Scientist: The target is prefoldin subunit 6 from Hexamitinae: MDNVQKKFEQLQQEYIQLQQSRAKLIDIRYENELVKKDLTTMNGDQKLFKINGPTLLPKSLEEVQQAVEDKLIFVNKQIEALDKQMSEKEKQIIDVNKQRLSLQQQPKK

The starting design is a 78-residue minibinder: SEIFLVVTPNGFALINVDGSSGGGIRARALRFEDAEEFDNLMAAAEEEEDEEEEEEELLRRVKPAVRAYLEAEAAASQ

In silico complex, binder last:
Amino acid sequence: MDNVQKKFEQLQQEYIQLQQSRAKLIDIRYENELVKKDLTTMNGDQKLFKINGPTLLPKSLEEVQQAVEDKLIFVNKQIEALDKQMSEKEKQIIDVNKQRLSLQQQPKK
Amino acid sequence: SEIFLVVTPNGFALINVDGSSGGGIRARALRFEDAEEFDNLMAAAEEEEDEEEEEEELLRRVKPAVRAYLEAEAAASQ
């Protein structure tokens, strides 16, 4: 009983941590989508630089747009991976909870 | 991580874009109009307790490059 209850609680905490990681990635995606949108409004009156240590390297608008797009692709892949991990964790939680409930319903014998 | 400085007629922006394996660094768009405002934003960022060590290191690297640019820009506009 005590070991099954502790396992159940551990799995729930792990699930909560996965949810928190996913929420952070959703925020990152939103911020980069805003950056992507801002870049589409630029008309060439701006200068863009990549910061490389103490040096500023001139960059084209297209290069910066590609960097943001690459970030969005990566973040979406990370969210997909978390969704799979959360689905697997849910199944484990369901199985352990069945064990937990059956031990609480001890037979009369 | 990739950090970009955007210079427009209306001011400056820093964009933090992580183009690699995606550590804990979040995208940030910090907007400012001069060196004083930039310094204030950096000081405020350094005071946040929930800031990751990697983000602190990035901010530390960014400060000298951006300040040098802003100082050169201010001198040229006389």

Where do they meet?

Colleague: The binder's first strand pairs with the target's strand at Lys47, Phe49 and Ile51. Other parts of the binder lie against target helices, around Glu31, Asn32 and Val35, and from Val64 to Lys71. All structures and binding effects here are computed, and none is measured.

Scientist: So if I introduce Val17 to Leu, Ala29 to Ile and Arg61 to Asp in the binder, does predicted binding go down?

Colleague: No, it goes up. Loop residue Leu17 keeps the target's Val68 and Lys71, reaches Ala67 and gains a backbone hydrogen bond to Asn32. Ile29 and Asp61 settle against the target's Val35 and Gly53, respectively, which the old residues only grazed. Fuller hydrophobic packing may help, though the swaps come together. This becomes the working design.

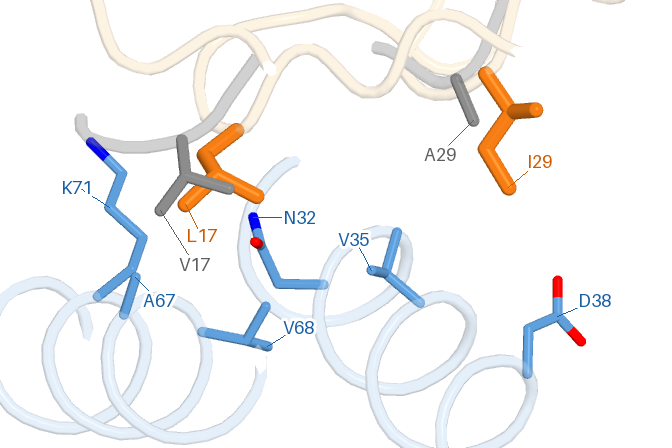
Val17 to Leu and Ala29 to Ile near the target's Val35, Ala67, Val68 and Lys71, with old side chains gray, new ones orange and target residues blue. Dashes in these pictures mark polar contacts in a single prediction; the description keeps to bonds found in a majority of the models.

Scientist: Estimate whether Val66 to Leu improves, impairs or maintains binding.

Colleague: It likely impairs it. Val66, in the binder's second helix, just brushes the target's Ile51, while leucine makes no lasting target contact. So small a change doesn't readily explain the decline.

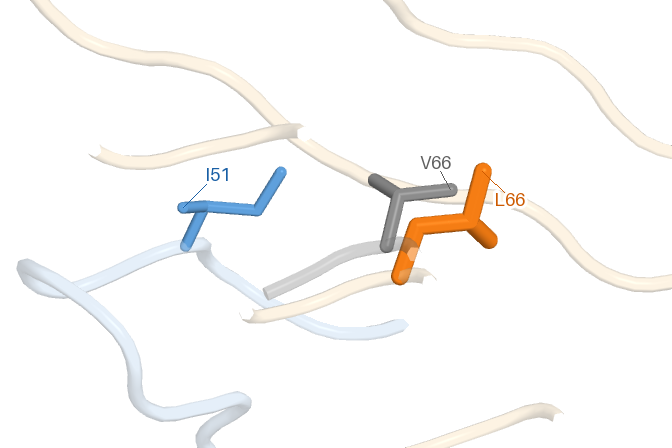
Val66 to Leu beside the target's Ile51.

Scientist: Does Leu14 to Pro hurt binding?

Colleague: Yes, badly, in the prediction. Leu14 has only a glancing contact with the target's Ile51, yet the variant cannot be placed reliably. Proline lacks a backbone amide hydrogen, so it probably disrupts the binder's second strand and the sheet around it.

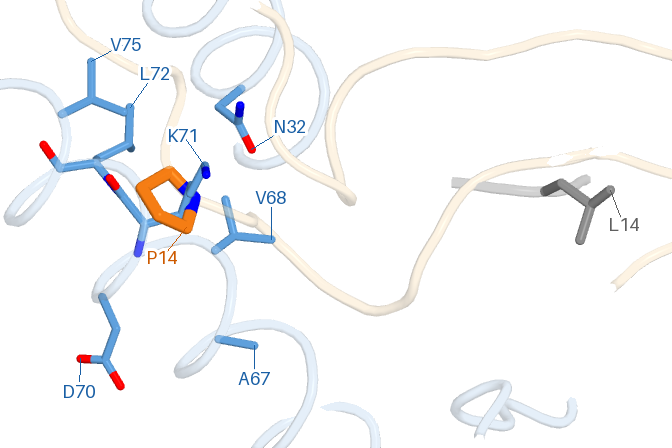
Leu14 to Pro, overlaid on the earlier pose, with the target's Val68, Lys71 and Leu72.

Scientist: If I change Ile3 to Ser, does binding go down?

Colleague: Yes, it is predicted to drop. This first-strand position keeps its backbone bond and contact with the target's Ile51, but a small polar side chain presumably covers it poorly. The binder's Leu5 also loses its packing against the target's Phe49, and Leu17 loses Asn32 and Lys71.

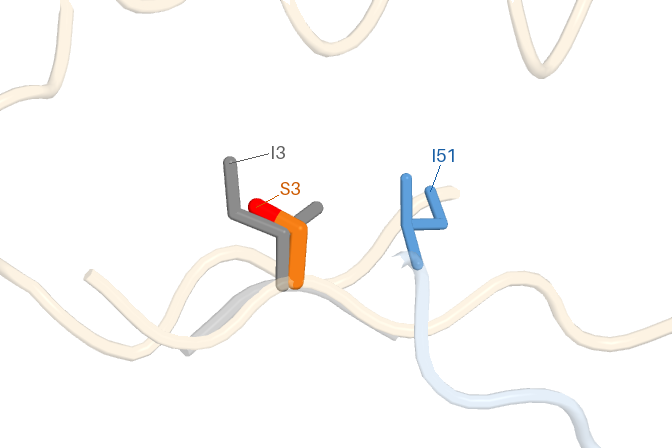
Ile3 to Ser beside the target's Ile51.

Scientist: What would you estimate for Leu5 to Ser, Ile29 to Asn and Val62 to Phe together?

Colleague: They likely impair binding severely, and no dependable pose emerges. The original residues cover the target's Phe49, Val35 and Ile51, respectively. The polar replacements may strip away hydrophobic packing and phenylalanine may crowd its neighbours, but the effects can't be separated.

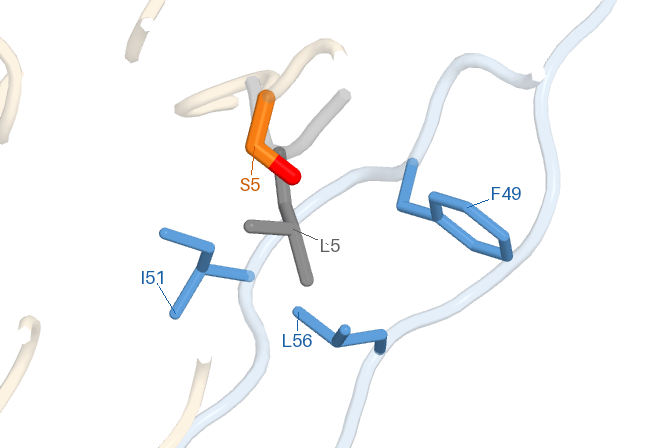
Leu5 to Ser near the target's Phe49, Ile51 and Leu56.

Scientist: Does Ile3 to Pro hurt binding?

Colleague: Yes, the predicted loss is large. Pro3 still touches the target's Ile51 and keeps a backbone bond to it, but cannot itself donate one, and its ring may distort the strand. The binder's Leu5 shifts its packing from the target's Phe49 to Ile51, and Leu17 loses Lys71.

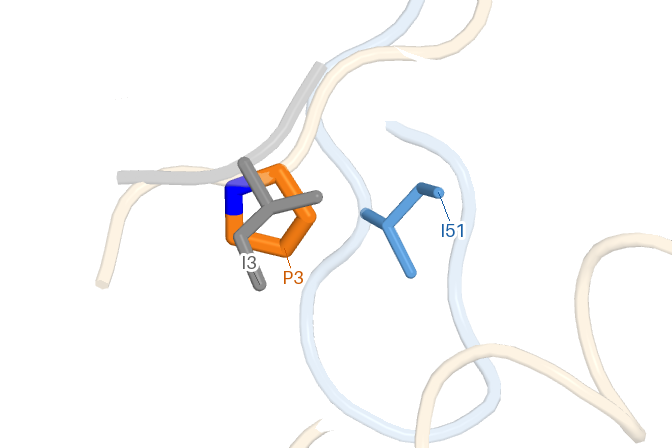
Ile3 to Pro beside the target's Ile51.

Scientist: So with Val6 to Gln, Pro9 to Tyr and Arg28 to Tyr, does binding go down?

Colleague: Yes, it is expected to fall sharply, with no trustworthy placement. Val6 sat against the target's Met42, Gln46 and Leu48, Pro9 against Asp45, and Arg28 against Glu31, Asn32 and Val35. Polar glutamine may suit that largely greasy first patch poorly, though either tyrosine could also be responsible.

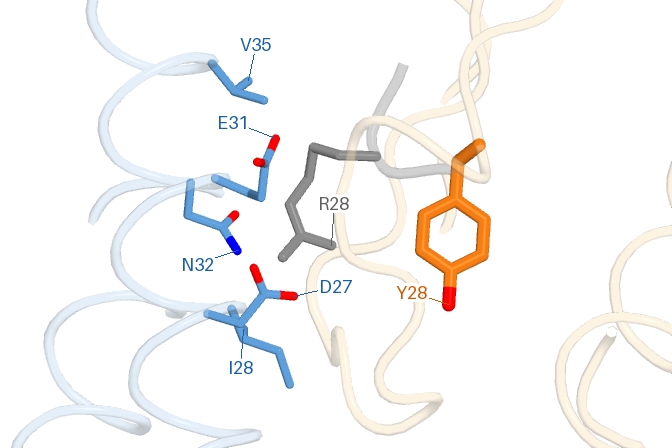
Arg28 to Tyr, overlaid on the earlier pose, near the target's Glu31, Asn32 and Val35.

Scientist: Estimate whether Leu17 to Phe improves, impairs or maintains binding.

Colleague: It likely impairs it greatly. The ring keeps the target's Ala67 and Val68 but trades Lys71 for Val35. The binder's Phe4 also loses Ala67, and Arg28 loses Glu31. I infer that the ring is too bulky to fit between these target helices without displacing its neighbours.

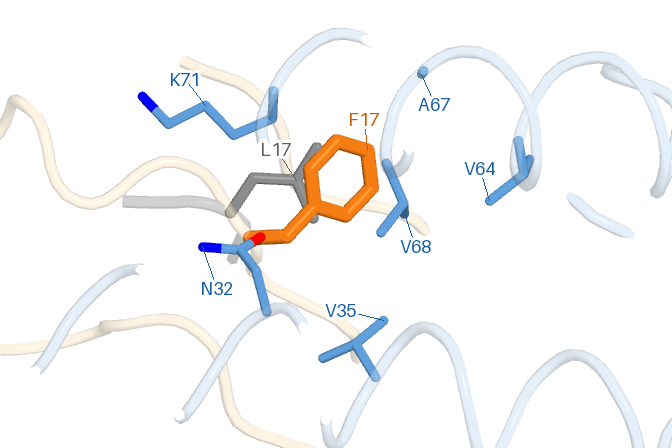
Leu17 to Phe among the target's Val35, Ala67, Val68 and Lys71.

Scientist: Does taking Leu17 back to Val hurt binding?

Colleague: Yes, it is predicted to hurt. Valine keeps the backbone bond to the target's Asn32 and contact with Val68 and Lys71, but falls short of Ala67. This isolates one of the first variant's swaps and suggests that leucine's extra reach contributes.

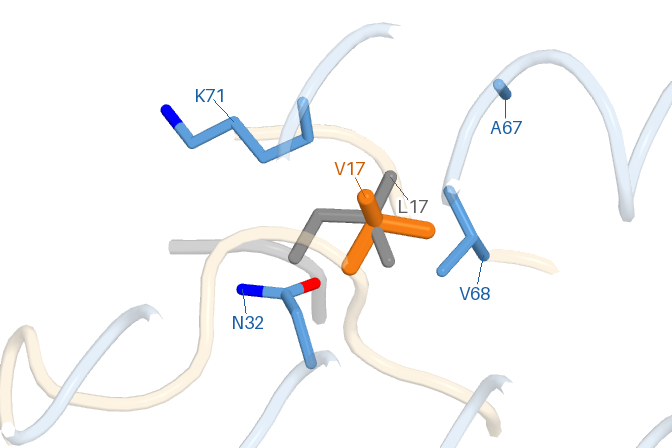
Leu17 to Val near the target's Asn32, Ala67, Val68 and Lys71.

Scientist: And if I introduce Ile3 to Val, does binding go down?

Colleague: No, it holds about steady in the prediction. Valine preserves both the backbone bond and the packing with the target's Ile51. Unlike serine or proline, it shares isoleucine's branched, hydrophobic, strand-friendly character, which seems sufficient. The working design keeps Ile3.

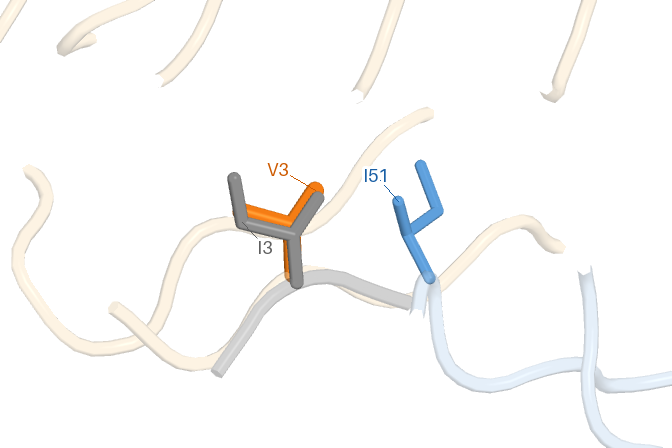
Ile3 to Val beside the target's Ile51.

Scientist: Give me your estimate for Leu17 to Val, Glu33 to Asp and Asp61 to Glu.

Colleague: They likely impair binding. Val17 again misses the target's Ala67. Binder position 33 has no stable target contact either way, and Glu61 still meets Gly53. The valine swap alone gives a similar decline, so the acidic swaps need not be involved.

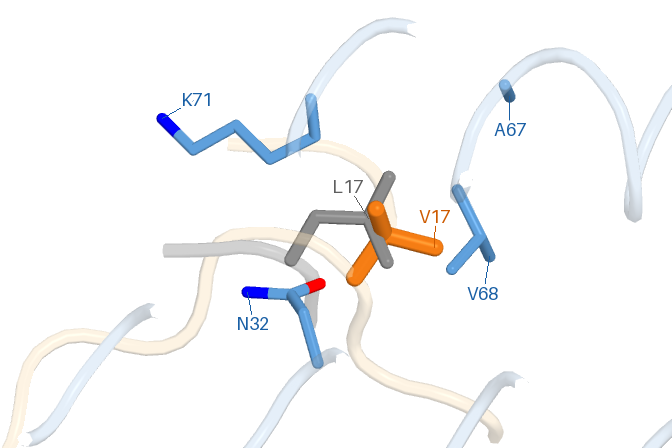
Leu17 to Val with the target's Ala67, Val68 and Lys71.

Scientist: Do Phe4 to His, Glu54 to Met and Ala65 to Lys hurt binding?

Colleague: Yes, heavily, by the prediction, and the binding pose becomes uncertain. Phe4 nestled among the target's Phe49, Lys50, Val64 and Ala67, where histidine may be too polar. Lysine could also be too large where Ala65 met the target's Pro54. The binder's Glu54 had no persistent partner. No single swap can be blamed.

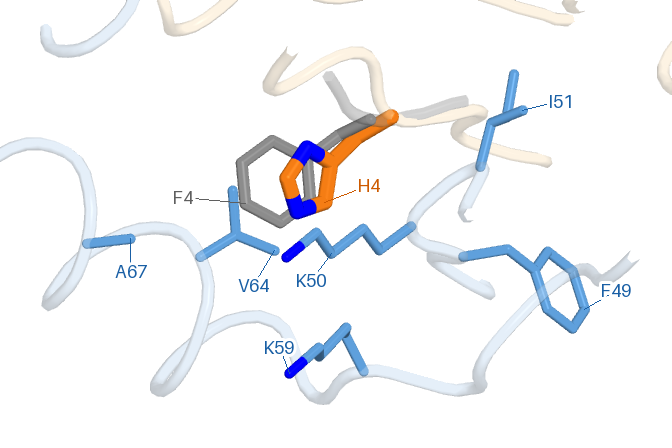
Phe4 to His among the target's Phe49, Lys50, Val64 and Ala67.

Scientist: If I introduce Ser21 to Pro, Asp61 to Pro and Ala75 to Ser, does binding go down?

Colleague: Yes, predicted binding drops. Pro21 gives up the loop serine's hydrogen bonds to the target's Asp27 and its contact with Glu31. Pro61 still meets Gly53, and position 75 stays out of contact. The binder's Asp18 also loses its salt bridge to the target's Lys71. Those lost polar links are plausible causes, though a helix proline may contribute.

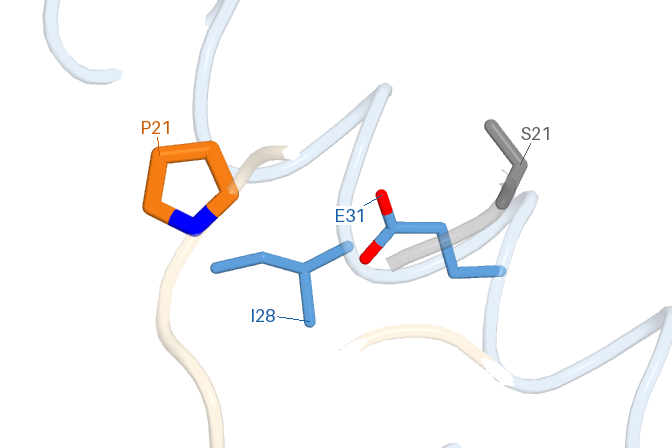
Ser21 to Pro near the target's Ile28 and Glu31, with the earlier binder overlaid on the new pose.

Scientist: Estimate whether Arg28 to His improves, impairs or maintains binding.

Colleague: It likely improves it. His28 stays against the target's Glu31 and Asn32 while letting go of Val35. A compact polar ring may suit this loop position better than a long, flexible arginine, though the contacts alone don't explain the gain. The working design now carries His28.

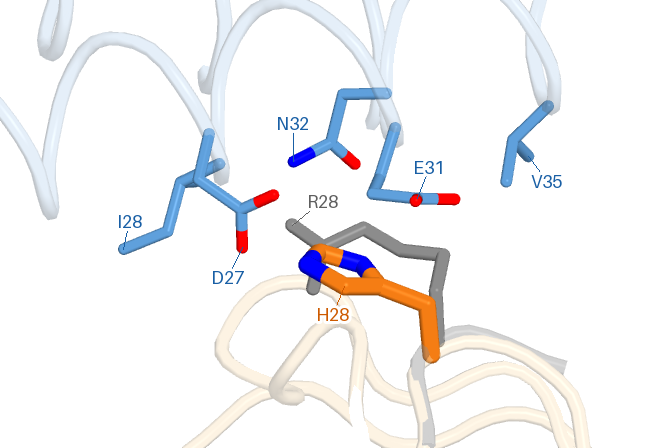
Arg28 to His near the target's Glu31, Asn32 and Val35.

Scientist: Do His28 to Gln, Arg31 to Glu and Asp61 to Glu hurt binding?

Colleague: Yes, a steep loss is predicted. Gln28 lets go of the target's Glu31 and Asn32, and Glu61 only skims Gly53. The binder's Arg31 lightly touched the target's Asp38, whereas glutamate makes no stable contact and might be repelled by it. Any of these could contribute.

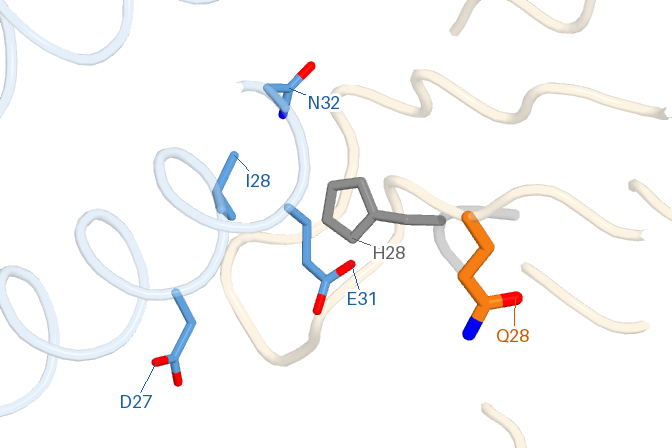
His28 to Gln near the target's Asp27, Glu31 and Asn32.

Scientist: So with Phe4 to Trp, Val7 to Glu and Thr8 to Arg, does binding go down?

Colleague: Yes, far down in the prediction. Trp4 reaches the target's Lys59 and Glu63 but leaves Phe49. Glu7 keeps its backbone bond to Lys47 and also leaves Phe49. Arg8 gains a salt bridge to the target's Asp38 and a hydrogen bond to Thr41, while the binder's Glu2 loses its bridge to Lys50. The new polar links apparently can't offset these losses.

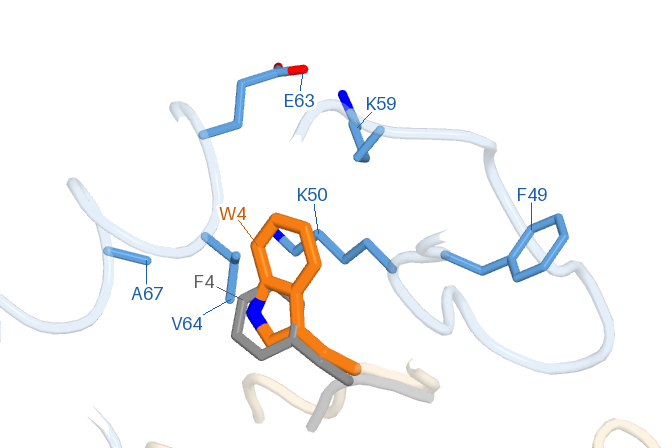
Phe4 to Trp among the target's Phe49, Lys50, Lys59, Glu63 and Val64.

Scientist: What is your estimate for Leu17 to Val, Asp18 to Glu and His28 to Lys?

Colleague: They likely impair binding severely. The backbone bond to the target's Asn32 passes from position 17 to Glu18, which lacks aspartate's salt bridge to Lys71. Lys28 only grazes the target's Glu31 and Val35. The drop exceeds that for valine alone in the earlier design, suggesting the other loop swaps add to it.

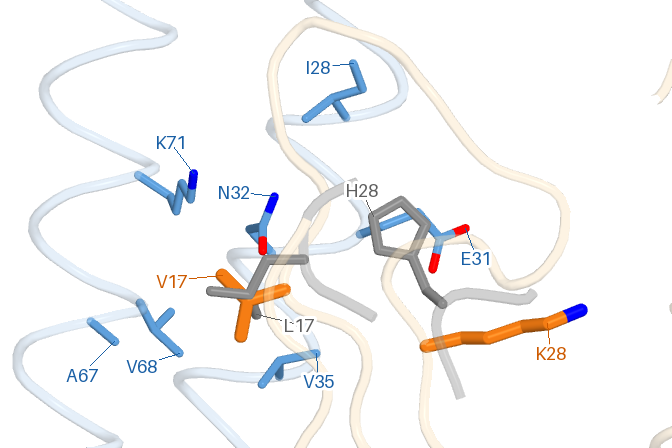
Leu17 to Val and His28 to Lys near the target's Glu31, Asn32, Val68 and Lys71.

Scientist: Do Phe4 to Leu, Val7 to Lys and Val66 to Leu hurt binding?

Colleague: Yes, the modelled loss is large, and the binder shifts on the target. Leu4 keeps the target's Phe49 but trades Ala67 for Lys59. Lys7 retains its backbone bond to Lys47, yet neither it nor Leu5 now covers Phe49. Leu66 again loses touch with Ile51. Uncovering Phe49 may matter, though the swaps aren't separable here.

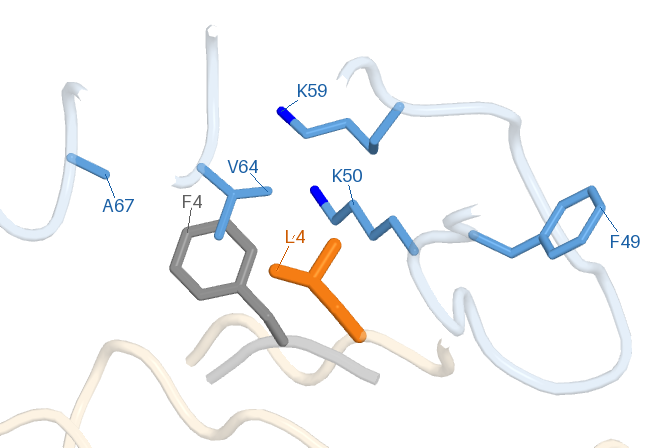
Phe4 to Leu among the target's Phe49, Lys50, Lys59, Val64 and Ala67.

Scientist: Which design comes out best overall?

Colleague: The one carrying Val17 to Leu, Arg28 to His, Ala29 to Ile and Arg61 to Asp. It has a confidently modelled interface and is predicted to bind far better than the start.

Its sequence is: SEIFLVVTPNGFALINLDGSSGGGIRAHILRFEDAEEFDNLMAAAEEEEDEEEEEEELLRDVKPAVRAYLEAEAAASQ

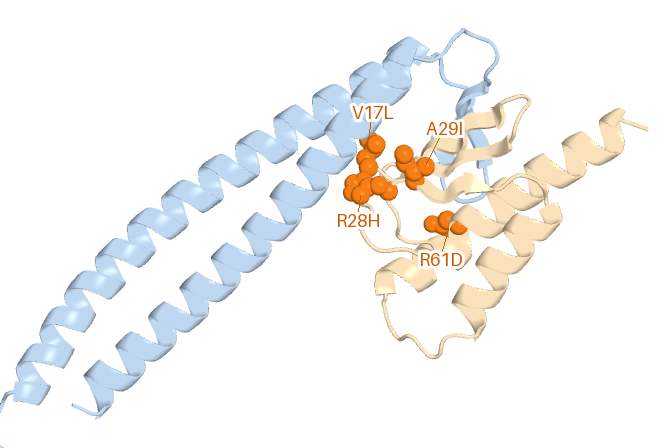
The final complex, with the target pale blue, the binder pale orange and side chains that differ from the start as orange spheres.

Scientist: So what does this target want from a binder?

Colleague: The predictions favor a strand whose backbone at positions 3, 5 and 7 pairs with the target's Ile51, Phe49 and Lys47. Position 3 suits isoleucine or valine. The binder's Phe4, Leu5, Val7 and Tyr69 surround the target's Phe49, and Val6 covers Met42 and Leu48. Keeping these hydrophobic looks prudent, though the evidence comes from combined swaps and Tyr69 is untested.

Against the target's helices, the predictions favor leucine at 17 over both smaller valine and bulkier phenylalanine, and histidine over arginine at 28. Ile29 covers the target's Val35, while the binder's Glu2, Asp18 and Ser21 make polar links to Lys50, Lys71 and Asp27, respectively.

They argue against proline in the strands at 3 or 14, serine at 3, leucine at 66, and probably charged residues at 7 or any trade of packing around the target's Phe49 for new polar contacts.